Substitutions in a nanobody designed against a YiiD C-terminal domain-containing protein

Target, from Gammaproteobacteria: MQLPDATIESLQHAYHTLIPISQHMGIQVVSYDGACLRVTAPLENNINHQQSAFGGSLFSLVALAGWGILQLKTAELGLDCNTVIAGGEVGYHLPVFAELVCECRLPDEYAAFASRLTDTGKASILLDTGIILDGASAMTFSGKYVVRQTR

Starting nanobody (VHH): QVQLQESGGGLVQTGGSLRLSCKASGRLSGIQIMAWSRQAPGKQREFVASIALINGNAYYSGSVKGRFTVSRDNAKETVYLQMNDLKPEDSAVYYCAAASVTSFLRMFITGEYWGRGTQVTVSS

Modelled complex:
């Protein structure tokens, strides 16, 4: 199902209003189709001394993409939830000399995670995200997120 | 439950200014963000501006950036939307909302927690 533009815009507003560094990074929510979230940031705000993307910005973007897709999914479930990253593994494979483009796609395990969250009020999920460069993964991140209902 | 009261709407000529207010009352514990949205007849509701209550950090939709300013009072109970250089395209009912981070997305998507709205009409 195609989600309304207001959904994408509300996540954009939440990022920039509540996480000021995301505004300074220039993070943009580009698209969301119910299973995949794409977010971007301009290189110019996130450049390192070698004129490629700063590794900390790449990590922040992938971490926030995972947080963002879970915020969207829990809202779809009608739940108010707190979401934190509990850990993860990062691989830096290629330098990025262009716009930072991040995709986070829900895994097959999402349905089981959603059931556990709904039934018990707490669940964790491993999300794989990455920074895309010319169709390849310049960076990969496997992040563990813990989600807990607040209401 | 948070209670919201928008005010300050009215009729104004193109190029003019209006200042909207939204007072939040009731159970304000845990409220971290306040936002303005608007809806014109036959159009989807759209975000206008939002503000973090703890530090005043604000974000604006592209259609209003540079013309509108959101601010808060010192008590963090009232937010304002200063609308300058108004255009006929800004005519809409303007709604206010207040939420926690965990409820903000659900709140905006459902529309349940927005106020009753205040009409802004910009004439040619």
């Amino acid at each position: 199902m195609q989600l309304p533009d207001a959904t994408i815009e509300s996540l954009q507003h939440a990022y920039h209003t509540l996480i000021p560094i995301s505004q300074h990074m220039g993070i943009q929510v580009v698209s969301y189709d119910g299973a995949c979230l794409r977010v971007t940031a301009p290189l110019e705000n996130n450049i390192n001394h070698q004129q490629s993307a700063f590794g900390g910005s790449l990590f922040s973007l992938v971490a926030l993409a995972g947080w963002g897709i879970l915020q969207l999914k829990t809202a779809e479930l009608g739940l108010d939830c707190n979401t934190v990253i509990a850990g993860g593994e990062v691989g830096y494979h290629l330098p990025v000399f262009a716009e930072l483009v991040c995709e986070c796609r829900l895994p097959d395990e999402y349905a089981a995670f959603a059931s556990r969250l709904t039934d018990t009020g707490k669940a964790s999920i491993l999300l794989d995200t990455g920074i895309i460069l010319d169709g390849a993964s310049a960076m990969t991140f496997s992040g563990k997120y813990v989600v807990r209902q607040t209401r | 439950q948070v209670q919201l009261q928008e005010s300050g709407g009215g009729l104004v000529q193109t190029g003019g200014s209006l200042r909207l207010s939204c007072k939040a009352s009731g159970r304000l514990s845990g409220i971290q963000i306040m936002a303005w949205s608007r809806q014109a007849p036959g159009k989807q509701r759209e975000f206008v501006a939002s503000i973090a209550l703890i530090n005043g950090n604000a974000y604006y939709s592209g259609s209003v950036k540079g013309r509108f300013t959101v601010s808060r009072d010192n008590a963090k109970e009232t937010v304002y939307l200063q609308m300058n250089d108004l255009k006929p395209e800004d005519s809409a009912v303007y709604y206010c909302a207040a939420a926690s981070v965990t409820s903000f997305l659900r709140m905006f998507i459902t529309g349940e927690y927005w106020g009753r709205g205040t009409q802004v009409t910009v004439s040619s």

The site combined a helical stretch of the target, running from about Thr7 to His24, with a second helix carrying Gln71, Leu72 and Ala75, the loop and strand from Gly78 to Asn82, and Thr150. The starting nanobody met the first stretch with all three CDRs and framework residue Phe47, while CDR3 also reached the rest of the site. Numbering is sequential along each chain, without an antibody numbering scheme.

All structures and effects on binding were computed, not measured. Each variant was made from the parent, meaning the best design up to that point, and compared with it. Substitutions always refer to the nanobody.

The Ser50Asp/Ser103Gly/Phe108His variant was expected to bind much more weakly than the starting design. In CDR2, Ser50 had hydrogen-bonded to target His13 and Thr17, whereas Asp50 engaged only His13. In CDR3, His108 gave up the phenylalanine's packing against target Ala6 and Ser10, and position 103 stayed marginal. Nanobody Phe47 and Asn57 also lost contacts, suggesting a general loosening along the helix.

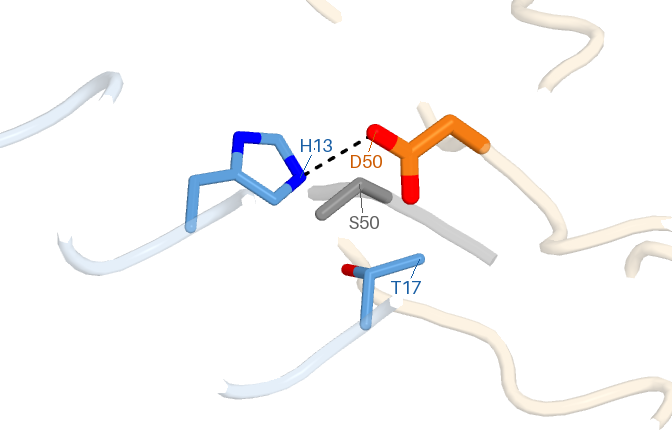
Ser50Asp beside target His13 and Thr17, with the old side chain gray, the new one orange and target residues blue. These views use one predicted model apiece and draw its polar contacts as dashes; some don't hold up in repeat predictions, and the text doesn't count them.

Introducing Ala52His/Thr102Ile/Ser103Ile sharply decreased predicted affinity, and no reliable complex could be modelled. Thr102 in CDR3 had rested on target Asp80, Cys81 and Asn82 and hydrogen-bonded to Thr150, a bond that isoleucine's side chain cannot make. The other two substitutions put bulk where small residues had only grazed the target, so crowding was also plausible.

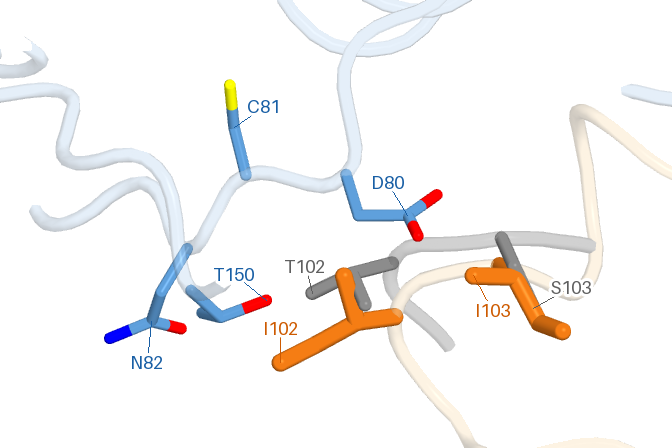
Thr102Ile and Ser103Ile with target Asp80, Cys81, Asn82 and Thr150.

According to the prediction, Phe104Asn/Arg106Tyr bound far worse than the parent, with no dependable binding position. Phe104 had lain against target His13 and Ala14, while Arg106 had run past Ala75 and Gly78 to form a salt bridge with Asp80. The variant thus removed both a hydrophobic surface and a complementary charge from CDR3.

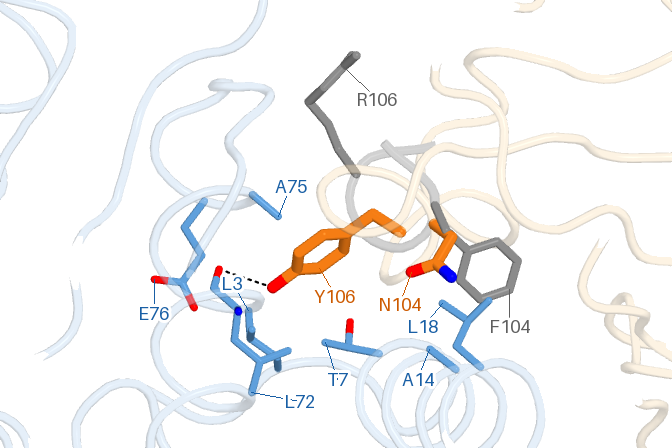
Arg106Tyr and Phe104Asn among target residues including Ala14, Leu18, Leu72 and Ala75.

For Ile33Phe/Ser50Leu, the likely result was much poorer binding. Ile33 in CDR1 and Ser50 had both packed against target Thr17, with Ile33 also reaching Leu18. Enlarging both while removing the serine hydroxyl may have left too little room for the helix, although the model was too uncertain to show this.

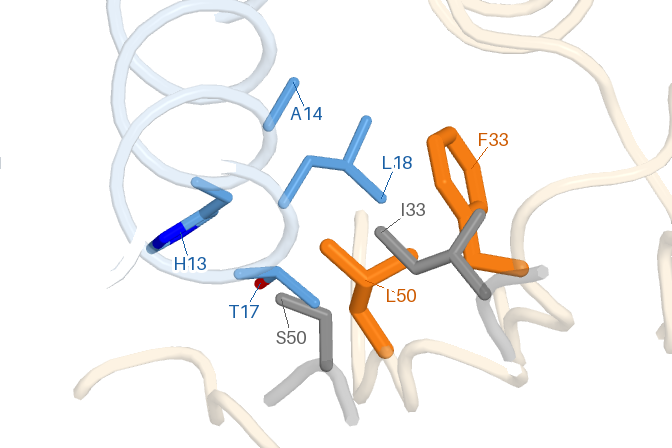
Ser50Leu and Ile33Phe facing target His13, Ala14, Thr17 and Leu18.

Ile33Val/Val101Ser/Thr102Ser improved predicted binding and became the new parent. Each side chain got smaller. Val33 only brushed target Thr17, Ser101 kept Leu18 but lost Trp67, and Ser102 preserved the hydrogen bond to Thr150. Meanwhile, nanobody Phe104 gained packing on target Thr17 and Leu18, and Arg106 reached Leu79, although Ile109 eased off Thr7. The trimming may have let CDR3 settle differently against the helix.

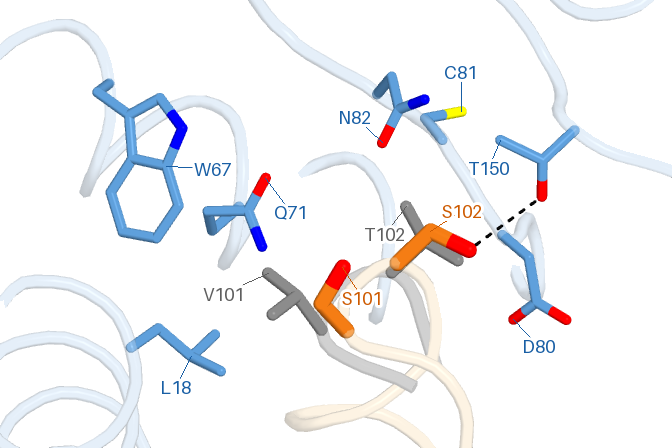
Thr102Ser and Val101Ser with target residues including Leu18, Trp67, Cys81 and Thr150.

The computed effect of Asn57Leu/Arg106Tyr on affinity was strongly detrimental, and the model found no convincing pose. Asn57 in CDR2 had hydrogen-bonded to target Gln23 and to the backbone of His16 and Thr17. Leucine offers no equivalent polar group, and tyrosine at 106 again removed the charge paired with target Asp80.

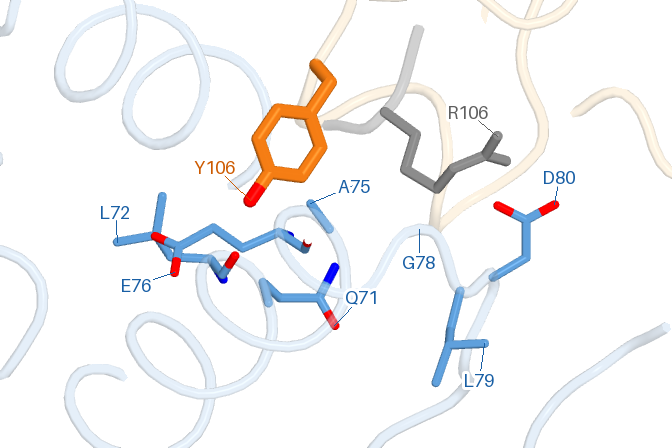
Arg106Tyr, overlaid on the parent's pose, near target Ala75, Gly78, Leu79 and Asp80.

One would expect Ser50Lys/Arg106Lys to bind far more weakly than the parent. Its position on the target was unresolved. Lysine at 106 kept the positive charge but lacked the flat guanidinium group that suits a carboxylate such as target Asp80. However, a long, charged residue at 50, where serine had fitted against target His13 and Thr17, could have explained the loss by itself.

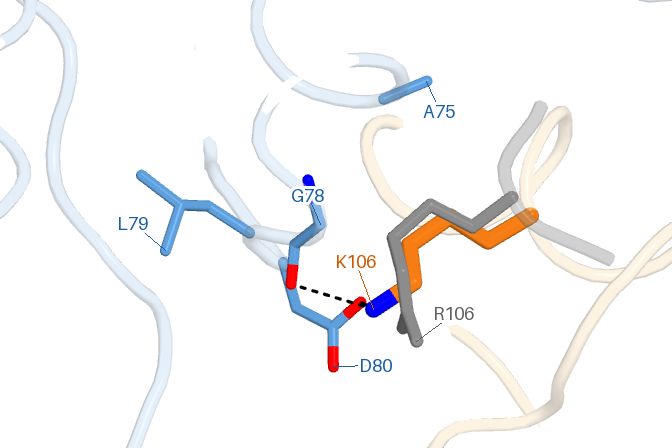
Arg106Lys with target Ala75, Gly78, Leu79 and Asp80.

Introducing Leu28Thr/Ile31Val/Phe108Leu increased modelled affinity, and all three substitutions were carried forward. CDR1 positions 28 and 31 had no persistent target contact before or after, and Leu108 packed on target Ser10 as the phenylalanine had. Nanobody Phe104 lost its contact with target His13, and Arg106 lost Leu79. The contacts did not explain the gain.

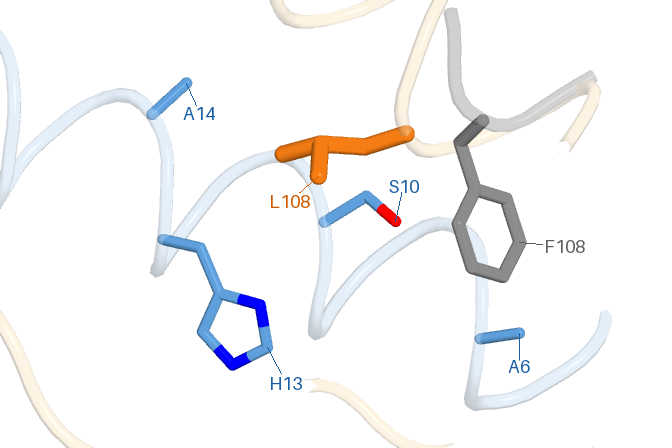
Phe108Leu beside target Ala6, Ser10, His13 and Ala14.

According to the prediction, Thr28Leu/Ser101Val/Ser102Thr bound about as well as the parent, which was retained. These substitutions restored three starting residues. Position 28 stayed off the target, Val101 still met target Leu18, and Thr102 traded Asp80 for Asn82 while keeping the bond to Thr150. Unless opposing effects cancelled, the earlier gains probably owed more to the changes at 33 and at 31 or 108.

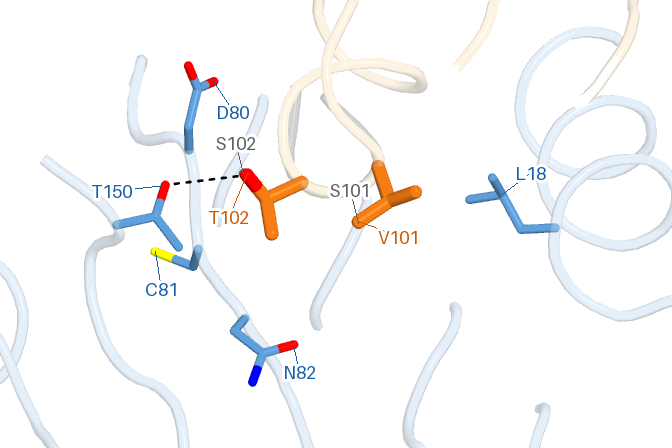
Ser102Thr and Ser101Val with target Leu18, Asp80, Cys81, Asn82 and Thr150.

The forecast for Asn57Met/Leu105Val/Ile109Tyr was much weaker binding. Met57 kept the packing on target Pro20 but none of the asparagine's hydrogen bonds. In CDR3, Leu105 had bridged two target helices, touching Ser10 and Leu11 on one and Gln71 and Leu72 on the other, whereas the shorter valine reached only the latter. New hydrogen bonds from Tyr109 to target Thr7 and from nanobody Tyr113 to target Asp80 apparently did not compensate.

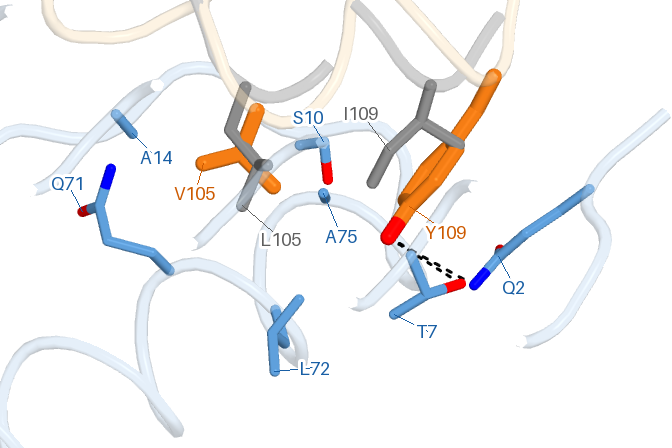
Leu105Val and Ile109Tyr among target residues including Thr7, Ser10, Gln71 and Leu72.

Ile51Val/Asn57Thr/Leu108Ile weakened predicted binding. Position 51 in CDR2 remained at the fringe of target Thr17, and Ile108 kept the contact with Ser10. Thr57 packed on target Thr17 and Pro20 but, despite its hydroxyl, did not reproduce the asparagine's hydrogen bonds. Nanobody Leu105 also shifted from target Leu11 toward Ala75. The missing bonds were a plausible cause, though not an isolated one.

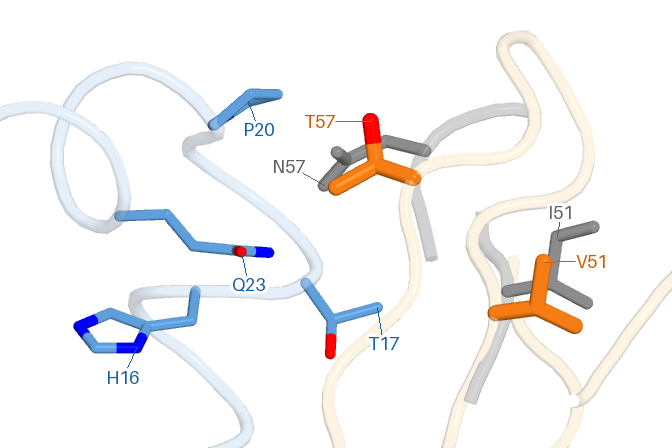
Asn57Thr and Ile51Val near target His16, Thr17, Pro20 and Gln23.

The modelled effect of Val33Leu/Leu108Tyr was a large loss of affinity. Leu33 packed on target Leu18, which valine had only skimmed, while Tyr108 simply kept Ser10. Nanobody Ser101 came off target Leu18 and formed a backbone hydrogen bond to Gln71, and Asn57 lost its bond to Gln23. The added bulk seemed to displace neighboring contacts more than it improved the fit.

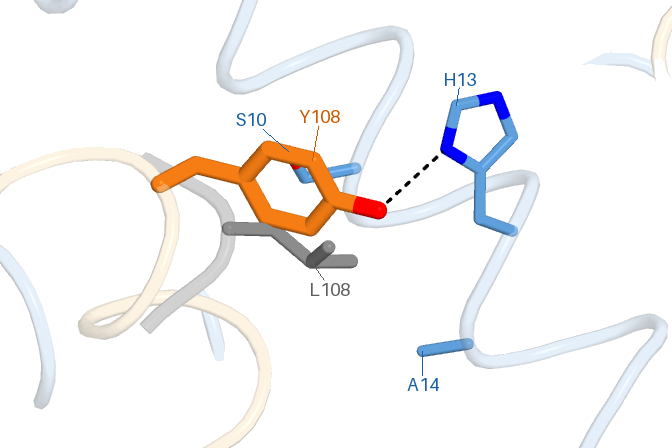
Leu108Tyr alongside target Ser10, His13 and Ala14.

The Ala52Leu/Asn57Tyr variant was expected to bind more tightly, and it replaced the parent. Ala52 in CDR2 had hardly reached target Thr17, but leucine covered Thr17, Leu18 and Pro20, a largely nonpolar patch suited to an aliphatic side chain. Tyr57 gave up the asparagine's hydrogen bonds, stayed on Pro20 and made a new bond to target His24. Nanobody Tyr59 also gained a bond to target His13, and Leu105 added Ala14. The shares of the two substitutions could not be separated.

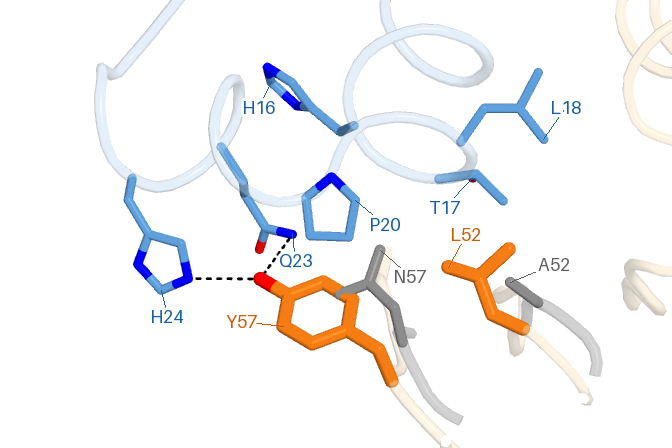
Asn57Tyr and Ala52Leu with target residues including Thr17, Leu18, Pro20 and His24.

Introducing Leu52Tyr/Ser102Val/Arg106Asn greatly reduced predicted affinity and left no credible model of the complex. Tyrosine may have been too large for the patch Leu52 had filled. Valine lacked the hydroxyl that had bonded to target Thr150, and asparagine was too short and had no charge to replace the salt bridge to target Asp80.

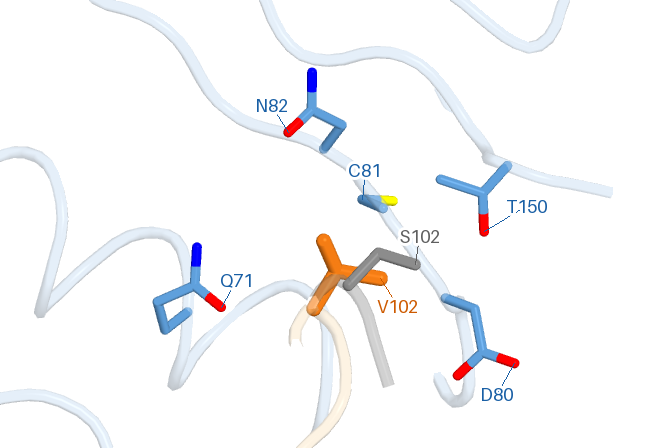
Ser102Val near target Gln71, Asp80, Cys81, Asn82 and Thr150.

According to the prediction, Ser50Asn/Tyr57Phe/Arg106Pro bound much worse than the parent, again without a trustworthy pose. Phenylalanine kept the ring at 57 but dropped the hydroxyl suited to target His24, and asparagine enlarged the residue facing target Thr17. Proline at 106 removed the salt bridge and would also constrain the CDR3 backbone.

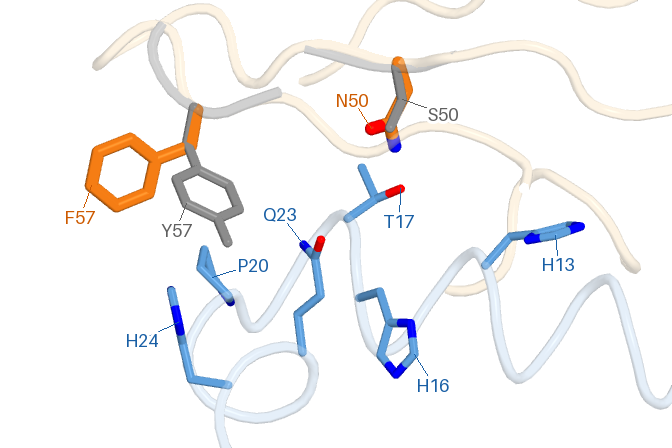
Tyr57Phe and Ser50Asn, overlaid on the parent's pose, near target His13, Thr17, Pro20 and His24.

For Ser102Met/Ile109Gly, the likely outcome was a steep drop in binding. Met102 packed on target Cys81, Asn82 and Thr150 but lost the hydrogen bond to Thr150. Gly109 gave up the isoleucine's light contacts with target Thr7, Ser10 and Ala75, and may have made CDR3 more flexible. The result fitted a preference for a hydroxyl at 102 over additional packing.

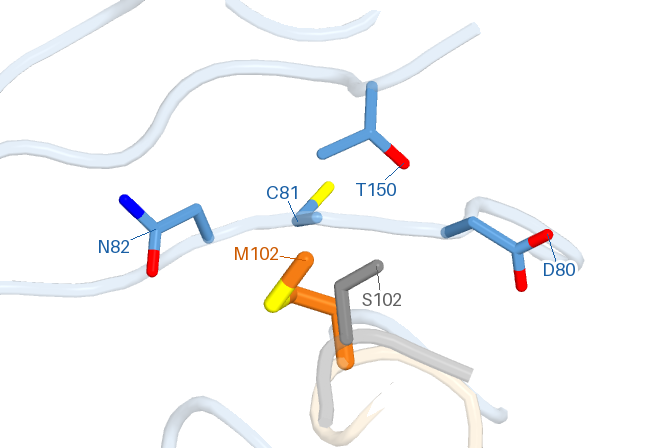
Ser102Met with target Asp80, Cys81, Asn82 and Thr150.

Tyr57Trp/Phe104Met/Leu105Met lowered predicted affinity. Trp57 remained on target Pro20 without bonding to His24, and Met104 covered the same target residues as the phenylalanine, Ala14, Thr17 and Leu18. Met105 kept target Ser10 and Leu11 and reached Ala75, but lost Ala14, Gln71 and Leu72. Keeping these side chains hydrophobic was apparently not enough to preserve the fit.

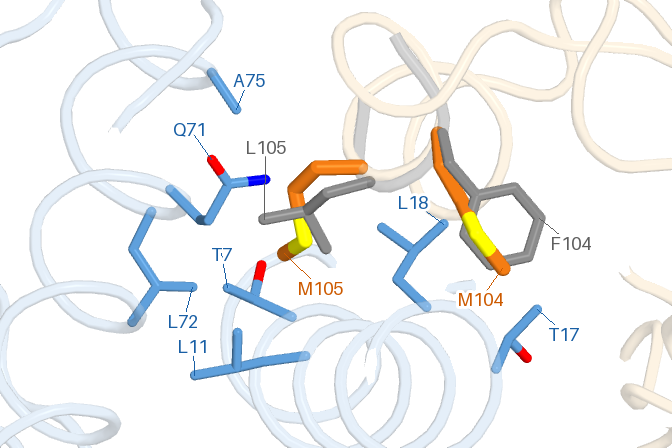
Leu105Met and Phe104Met among target residues including Leu11, Thr17, Leu18, Gln71 and Leu72.

The best design overall was the parent established by Ala52Leu/Asn57Tyr. It carried Leu28Thr/Ile31Val/Ile33Val/Ala52Leu/Asn57Tyr/Val101Ser/Thr102Ser/Phe108Leu, had a confidently modelled interface and was predicted to bind far better than the starting nanobody.

Final nanobody: QVQLQESGGGLVQTGGSLRLSCKASGRTSGVQVMAWSRQAPGKQREFVASILLINGYAYYSGSVKGRFTVSRDNAKETVYLQMNDLKPEDSAVYYCAAASSSSFLRMLITGEYWGRGTQVTVSS

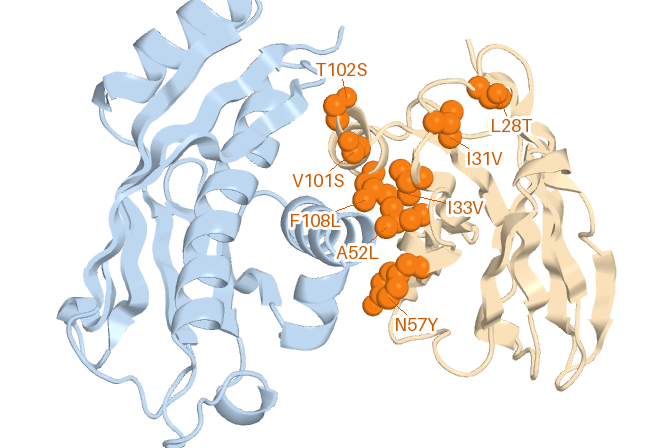
The final complex, with the target pale blue, the nanobody pale orange and side chains that differ from the start shown as orange spheres.

Because substitutions were always made in groups, the preferences at individual positions are inferences. In CDR3, the predictions favored arginine at 106 to pair with target Asp80, and serine or threonine at 102 to hydrogen-bond to target Thr150. Between them, they favored Phe104 over target Ala14, Thr17 and Leu18, and Leu105 spanning the two helices from Leu11 to Leu72. Leucine at 108, against target Ser10, featured in the best design, while position 101 tolerated serine or valine.

Along the first target helix, the predictions favored valine at nanobody position 33 and serine at 50, both compact enough to sit close to target Thr17, with Tyr59 lying over target His13 and His16. They favored leucine at 52 for the patch formed by target Thr17, Leu18 and Pro20. Position 57 did best with a side chain that both packed on target Pro20 and made a hydrogen bond, either asparagine or, alongside Leu52, tyrosine.

The changes to avoid, on these predictions, were replacing Arg106, enlarging 33 or 50, putting a ring at 52, removing the hydroxyl at 102, losing hydrogen bonding at 57, and exchanging Leu105 for a residue that no longer bridges the helices as fully.